# Fitting a helical minibinder to a corrinoid adenosyltransferase

A phenylalanine on a helix, just ahead of a glycine-rich loop, was the landmark of this site on the ATP:corrinoid adenosyltransferase BtuR/CobO/CobP from Thermoproteaceae. A 79-residue minibinder faced the site mainly with its fourth helix.

Target sequence: MGLVLLYTGDGKGKTTAALGLVLRAVGHGYRVVIAHLMKTLIYRGEYVGEYLAIKKFLGDYVDIYSLDPDQHLTPRDVLRAALDRAREVKPFLLILDEVNNAVANGYLTADEVINGIRSLPPEVNVVLTGRDAPREFMEIADLITIMESRKHYFDRGIVGVRGLEW

Starting binder: MSLFDYALAVLREAVERSGLSEEVLEELRRKLREAFETGDFSAVIAEVRAQFPEAEFFYVLADLKPFEWEVQAERRRRQ

Structure prediction before any mutation:
Amino acid sequence: MGLVLLYTGDGKGKTTAALGLVLRAVGHGYRVVIAHLMKTLIYRGEYVGEYLAIKKFLGDYVDIYSLDPDQHLTPRDVLRAALDRAREVKPFLLILDEVNNAVANGYLTADEVINGIRSLPPEVNVVLTGRDAPREFMEIADLITIMESRKHYFDRGIVGVRGLEW
Amino acid sequence: MSLFDYALAVLREAVERSGLSEEVLEELRRKLREAFETGDFSAVIAEVRAQFPEAEFFYVLADLKPFEWEVQAERRRRQ
């Protein structure tokens, strides 16, 4: 594996920051693999905006894995699929979205995640996102960014804004 | 449909996919109603974890999360 980037904290922006790296990497012609460990790609019956944008404009460069009810996938199944794909195509960037909270809640172990990403080729950089990052992730990370919530339109009762949140 | 009706549909589909009884759905409906009234989804999530196969638990958890946020936002708009 290459560099390990850790985005954590209670503030909005962790997944969005990782998606910003997708844009930058693909702009340089690099491949990206994305795993959403604790979400589907659907918000109230509609595909989320980043999936639509990736499929429409970036599809040759980006592989996406997520929870899928038709395939009975667990977070562990999604992690394994993404790691297998990363070993196959050796992407510049592997994003494990919400892996931090998947470990914190006991749905995955820190060791299985760390062993999985350490098996990757040295050209593969890894992003770990989610609240409540385990100590083991803090120890291996080359970059740690903690997103802190200072103000949010949620406090005014605004949520689910199409294009900002999905 | 109301926001509650959409959330209940998530639970109904999960009950049907898992072959669980109408009694399980009625318990989930009751806990979902309480969650909508209080903004606290912990009891309905715990019941989902107890009743469903592991993979289905994760789908229901993922699909219910946006409703929790919307319920909490709705409660703030009424203040």

Every effect described here came from comparing modelled interfaces, so structures and outcomes alike were computed, not measured. Each design was judged against the parent sequence, the best one so far, and its substitutions were carried forward only where stated. All substitutions were in the binder, on helix 4 unless placed elsewhere.

## The two ends of helix 4

The first design combined Phe57→Tyr, Phe58→Tyr, Tyr59→Ser and Ala62→Glu. Phe58 had filled a largely nonpolar patch of target Met38, Leu67, Thr74, Pro75 and Tyr107. Phe57 had also met that tyrosine, while Tyr59 lay against target Thr40 and Pro69, and Ala62 against target Lys39. Predicted binding was reduced, and the model could not place the binder reliably. Making this face more polar may have raised the cost of burying it.

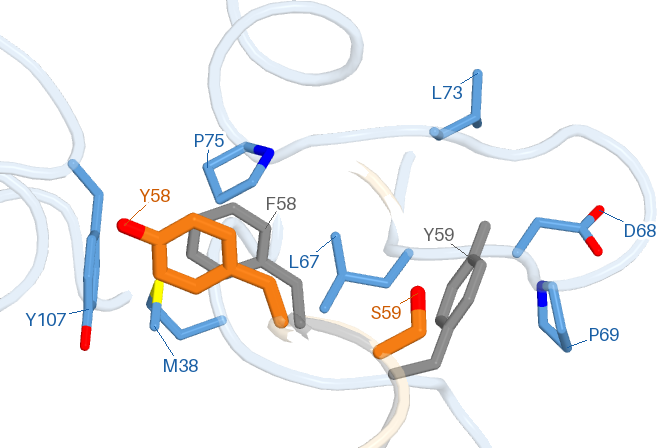
Phe58→Tyr and Tyr59→Ser are overlaid on the parent pose, with old side chains gray, new ones orange and target residues, including Met38, Pro69 and Tyr107, blue. Only one of the repeated predictions is pictured each time, with dashes for its possible hydrogen bonds; some don't hold up in repeat predictions, and the text doesn't count them.

Phe57→Tyr, beside target Tyr107, was next paired with Ala50→Arg, at a helix 3 position without a steady contact. This design was less likely to bind, by the model. Its placement was uncertain, leaving no contacts to explain why.

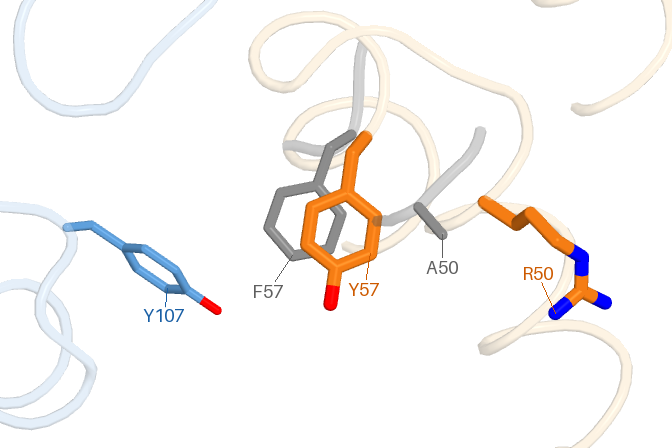
Phe57→Tyr and Ala50→Arg are shown with target Tyr107.

Another design joined Phe57→Tyr to Trp69→Arg and Gln72→Arg. Trp69 had grazed target Phe154 and Val159, and Gln72 had rested on that phenylalanine. Predicted binding fell sharply, with no dependable pose. Added positive charge near the binder's own arginine-rich tail may have been unfavorable, though no substitution was isolated.

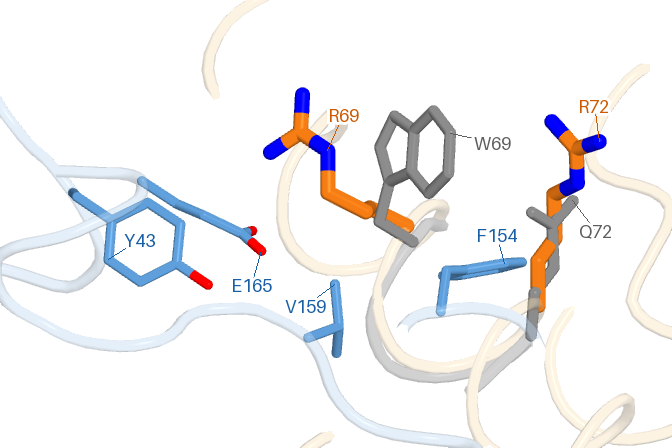
Trp69→Arg and Gln72→Arg are overlaid on the parent pose by target Phe154 and Val159.

Glu54→Ser and Arg76→Val changed opposite ends of the helix. Glu54 had touched target Thr74, while Arg76 lay along target Phe154 and formed a salt bridge with target Asp155. The model found binding much less likely and gave no clear pose. Valine cannot pair with a carboxylate, which plausibly contributed.

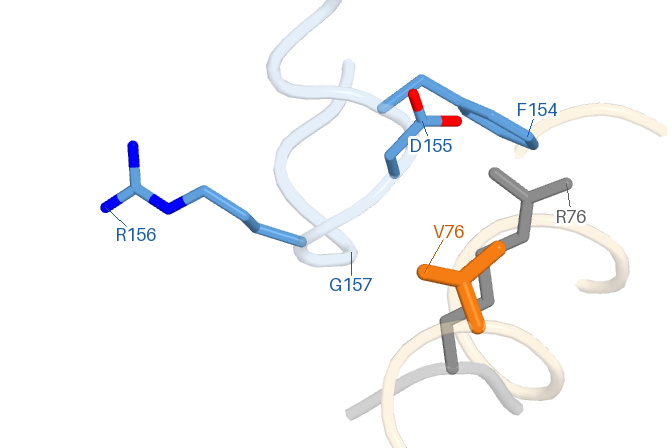
Arg76→Val is shown with target Phe154 and Asp155.

## Along the helix face

Ala62→Ile, Trp69→Leu, Glu70→Thr and Arg77→Thr came together. The first two positions had bordered target Lys39 and Phe154, respectively. Glu70 had made a hydrogen bond to target Tyr43 and a salt bridge with target Arg44, and Arg77 had hydrogen-bonded to the backbone of target Gly157. Predicted binding was greatly reduced, and the pose was unresolved. The threonines were perhaps too short to preserve those polar links.

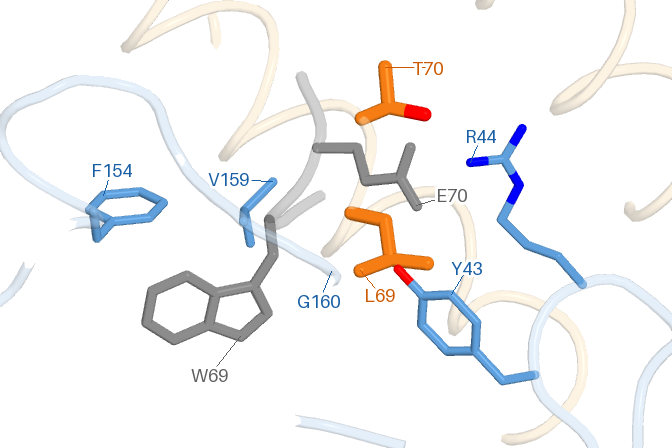
Glu70→Thr and Trp69→Leu are overlaid on the parent pose near target Tyr43, Arg44 and Phe154.

Phe58→His and Tyr59→Gln replaced the rings that had covered the target's nonpolar patch and Pro69. Binding became far less likely in the model, which settled on no trustworthy arrangement. Burying polar groups without hydrogen-bond partners is costly, and that may have applied here.

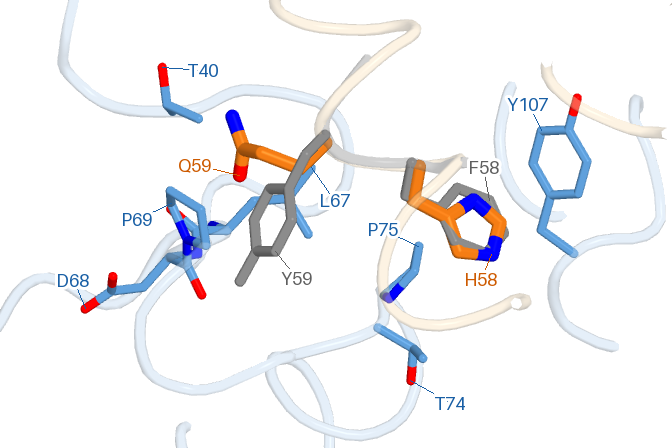
Phe58→His and Tyr59→Gln are overlaid on the parent pose near target Leu67, Pro69 and Tyr107.

The next design carried Phe58→Val at the nonpolar patch, with Pro66→Leu and Glu70→Asp at positions touching target Tyr43. Predicted binding dropped steeply, and no reliable complex emerged. Aspartate keeps glutamate's charge with less reach, one possible cause among these changes.

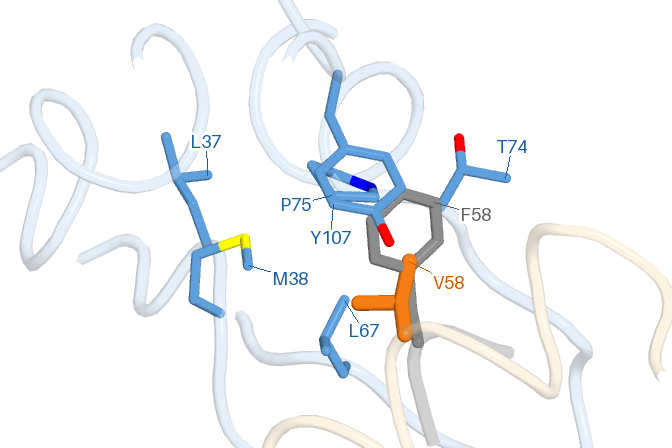
Phe58→Val is shown among target Met38, Leu67, Pro75 and Tyr107.

Leu3→Lys, on helix 1, accompanied Phe57→Leu and Ala73→Ser. Leu3 had brushed target Arg44, Phe57 had met target Tyr107, and Ala73 had nestled against target Gly157 and Val159. The design was much less likely to bind, by the model, and could not be positioned with confidence. Lysine near an arginine, or a hydroxyl in alanine's snug spot, could have been responsible.

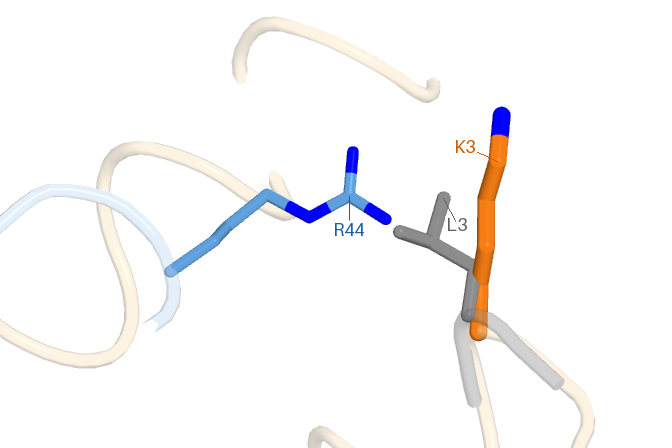
Leu3→Lys is overlaid on the parent pose beside target Arg44.

Phe58→Val, Trp69→Arg and Gln72→Arg were then combined, altering contacts with both the nonpolar patch and target Phe154. A large reduction in predicted binding followed. With no credible pose, the effects at the two regions could not be separated.

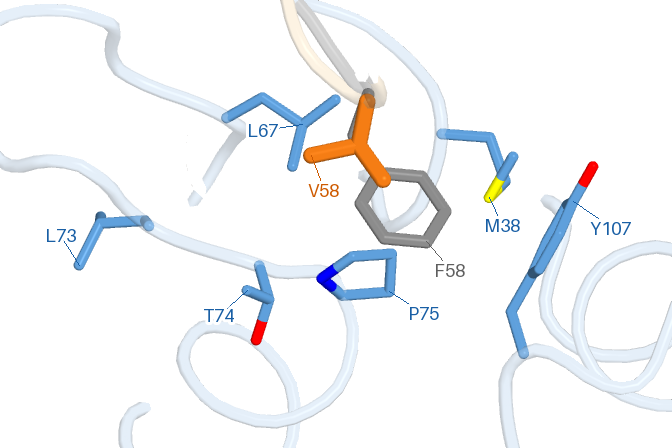
Phe58→Val is overlaid on the parent pose among target Met38, Leu67 and Tyr107.

## Around the target's Tyr43 and Arg44

Tyr59→Met, at the contact with target Thr40 and Pro69, came with Phe67→Arg and Glu70→Arg. Phe67 had skimmed target Arg44, the salt-bridge partner of binder Glu70. Predicted binding was strongly reduced, and the binder's position became uncertain. The new arginines probably faced repulsion from the target's own.

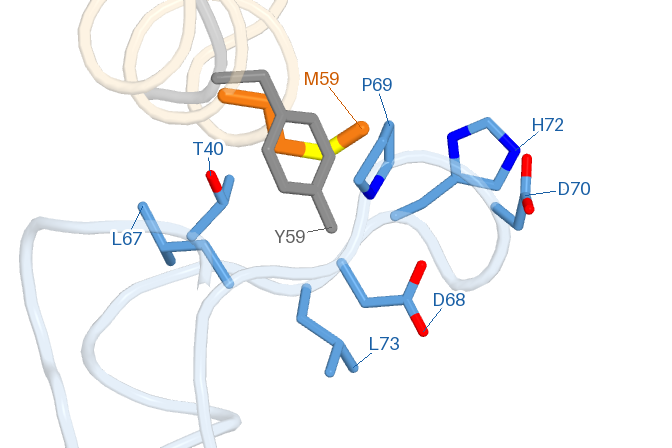
Tyr59→Met is overlaid on the parent pose near target Thr40 and Pro69.

Glu13→Gln changed a helix 1 residue with no lasting target contact, and Pro66→Asn changed one that leaned on target Tyr43. Predicted binding was greatly improved, and this became the parent sequence. Binder Asn66 kept the tyrosine contact, while Gln13 stayed off the interface. Elsewhere, binder Tyr6 gained contact with target Arg44, and binder Trp69 settled against target Val159. Proline lacks the amide hydrogen that helices use for backbone bonding, so its removal may have helped seat helix 4. That alone was no guarantee, since leucine here had fared badly alongside other substitutions.

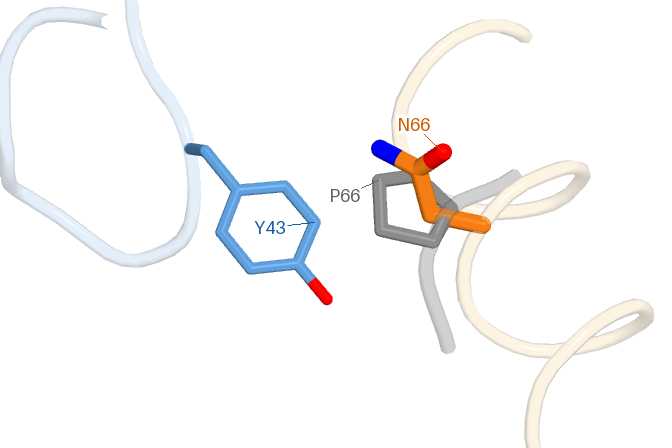
Pro66→Asn is shown beside target Tyr43.

The new parent received Met1→Arg at the N-terminus, Tyr6→Asp on helix 1, Asp63→Gln and Trp69→Arg. Met1 and Asp63 had lacked steady contacts, Tyr6 had touched target Arg44, and Trp69 had lain on target Phe154 and Val159. The model judged binding more likely, and all four were carried forward.

Binder Asp6 now formed a salt bridge with target Arg44, while binder Glu70 lost its own. Binder Gln63 hydrogen-bonded to target Thr40 and the backbone of target Ile42. On the binder, Arg69 kept the tryptophan's partners, Arg1 only grazed target Arg44, Arg17 reached target Pro69, and Phe57 left target Tyr107. The new polar pairings may explain the gain, but no single substitution could be credited.

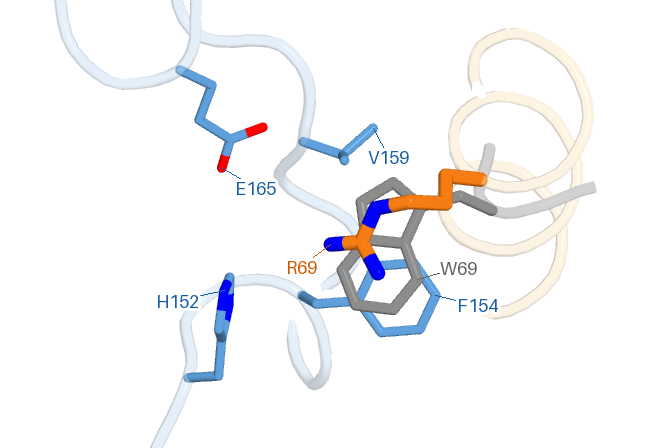
Trp69→Arg is shown with target His152, Phe154 and Val159.

## The target's Thr40 and Gly157 loops

Ala62→Phe, Phe67→Asp and Arg76→Val altered residues that had met target Lys39, Arg44 and Asp155, respectively. Predicted binding was reduced. Binder Phe62 reached target Lys39 and Thr40, but binder Gln63 lost its hydrogen bond to the latter. Binder Asp67 found no steady partner, and Val76 touched target Arg156 and Gly157. The new packing apparently did not repay the lost contacts, including the salt bridge to target Asp155.

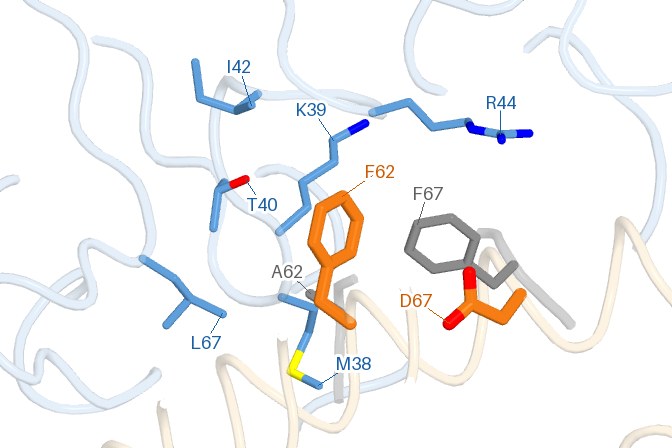
Ala62→Phe and Phe67→Asp are shown with target Lys39, Thr40 and Arg44.

Tyr59→Phe, Phe67→Leu and Arg77→Gln followed. Tyr59 had covered target Thr40, Leu67 and Pro69, Phe67 had touched target Arg44, and Arg77 had hydrogen-bonded to target Gly157. This design was less likely to bind, by the model. Binder Phe59 no longer met target Leu67, the new leucine made no steady contact, and binder Gln77 touched the glycine without bonding to it. Binder Gln63 also lost its bond to target Ile42, so several small losses may have added up.

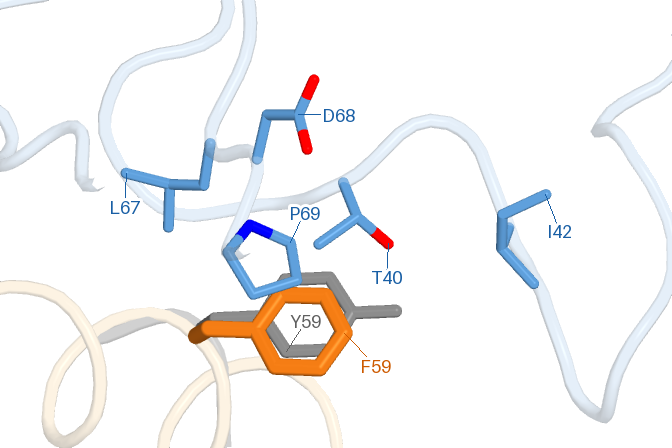
Tyr59→Phe is shown with target Thr40, Leu67 and Pro69.

Tyr59→Leu replaced the same ring, while Ala73→His enlarged a residue tucked against target Phe154, Gly157 and Val159. Predicted binding fell a long way. Binder His73 kept those neighbors and even hydrogen-bonded to the glycine's backbone, but binder Leu59 lay toward target Asp68, and both it and binder Gln63 lost their links to target Thr40. Losing the ring or adding bulk at position 73 may have shifted the helix.

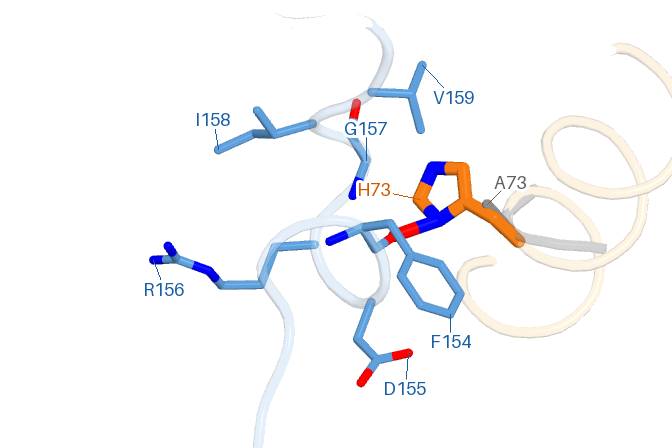
Ala73→His is shown by target Phe154, Gly157 and Val159, with the parent overlaid on the new pose.

## The nonpolar patch and its rim

Val48→Ala on helix 3 and Glu68→Gln, both at positions without steady target contacts, joined Phe58→Val and Glu70→Asp. Phe58 had occupied the nonpolar patch, and Glu70 had engaged target Tyr43 and Val159. The model made binding far less likely. Binder Val58 held the patch except for target Thr74, while binder Asp70 kept the hydrogen bond to the tyrosine but lost target Val159. Shortening several side chains at once may have loosened the interface or the binder's own fold.

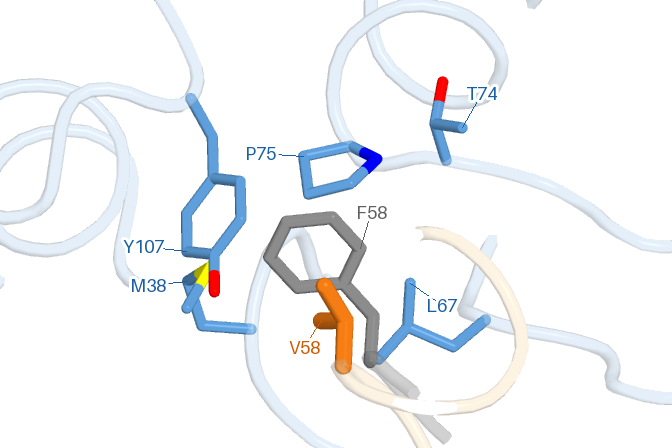
Phe58→Val is shown with target Met38, Leu67, Thr74 and Tyr107.

Phe58→Val was also combined with Pro53→Asp, in the loop before helix 4, and Ala62→Ser. Pro53 had no regular target partner, and Ala62 had rested on target Lys39. Predicted binding was improved, and all three entered the parent sequence. Binder Asp53 hydrogen-bonded to target His72, and binder Glu54 gained target Tyr107. Binder Ser62 only brushed target Met38 and Lys39, and binder Gln63 lost its hydrogen bonds. Val58 made the same contacts as in the preceding design, suggesting that the accompanying substitutions made the difference, perhaps through the new bond at the rim.

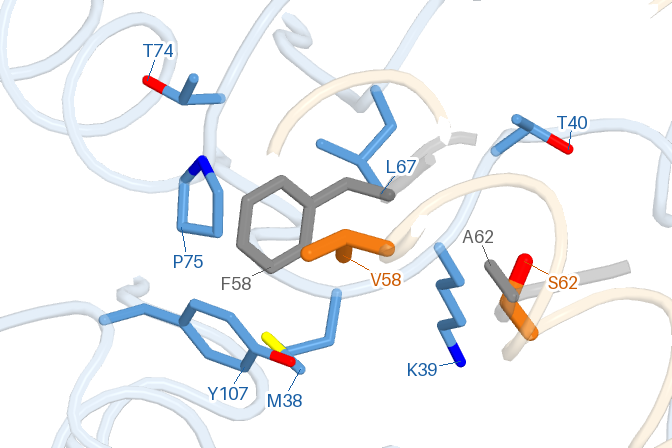
Phe58→Val and Ala62→Ser are shown with target Met38, Lys39, Leu67 and Tyr107.

## From mid-helix to the target's Phe154

Ser62→Ala, Gln63→Asp and Gln72→Arg were made together. Ser62 had lightly touched target Met38 and Lys39, Gln63 had skimmed target Thr40 and Ile42, and Gln72 had lain against target Phe154. Predicted binding was greatly reduced. Binder Ala62 grazed target Met38, and binder Asp63 had no steady partner. Binder Arg72 still met the phenylalanine, but binder Arg76 lost its salt bridge to target Asp155, and contacts with target Leu73 and Thr74 slipped. Another arginine one helical turn away may have disturbed Arg76.

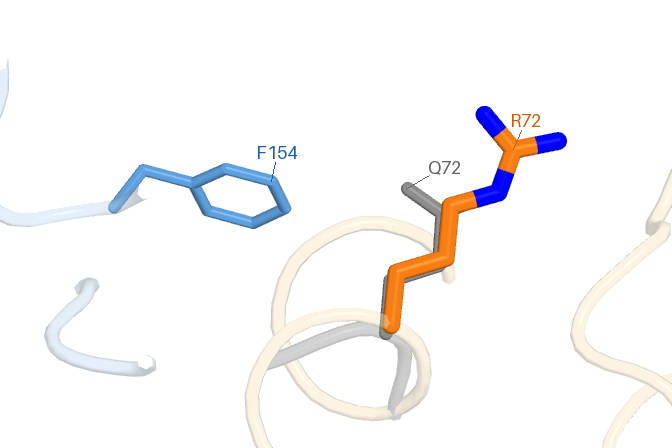
Gln72→Arg is shown beside target Phe154.

## The whole interface

The best design was the one that introduced Pro53→Asp, Phe58→Val and Ala62→Ser, having inherited Met1→Arg, Tyr6→Asp, Glu13→Gln, Asp63→Gln, Pro66→Asn and Trp69→Arg. Its interface was modelled with confidence, and its predicted binding was greatly improved over the start.

Final binder: RSLFDDALAVLRQAVERSGLSEEVLEELRRKLREAFETGDFSAVIAEVRAQFDEAEFVYVLSQLKNFEREVQAERRRRQ

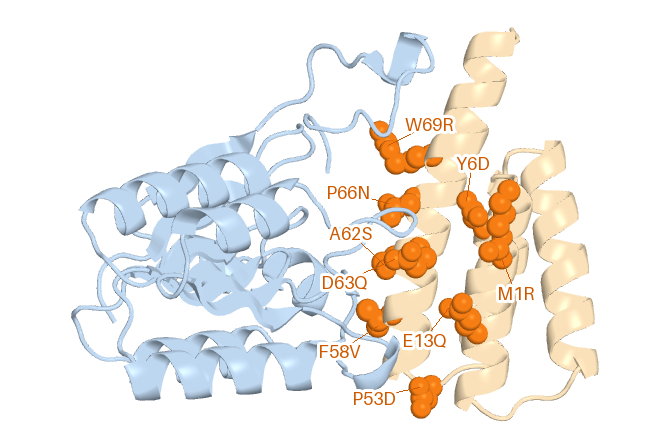
The final complex is shown with the target pale blue, the binder pale orange and side chains that differ from the start as orange spheres.

Because substitutions always came in groups, the preferences of single positions remained inferences. Around the target's Phe154 and glycine-rich loop, the predictions favored a binder with neutral Gln72, small Ala73, Arg76 to pair with target Asp155, and Arg77 to bond to the backbone of target Gly157. In mid-helix they favored asparagine over proline at binder position 66, and the full reach of Glu70 toward target Tyr43 and Val159. Binder Asp6 supplied a countercharge for target Arg44.

At the other end, the predictions favored binder Tyr59 against target Thr40 and Pro69, binder Asp53 bonding to target His72, and a nonpolar residue at binder position 58, where valine sufficed in one combination. They disfavored designs that made position 58 more polar, put arginine at 72, or replaced the binder's Tyr59, Glu70, Ala73, Arg76 or Arg77.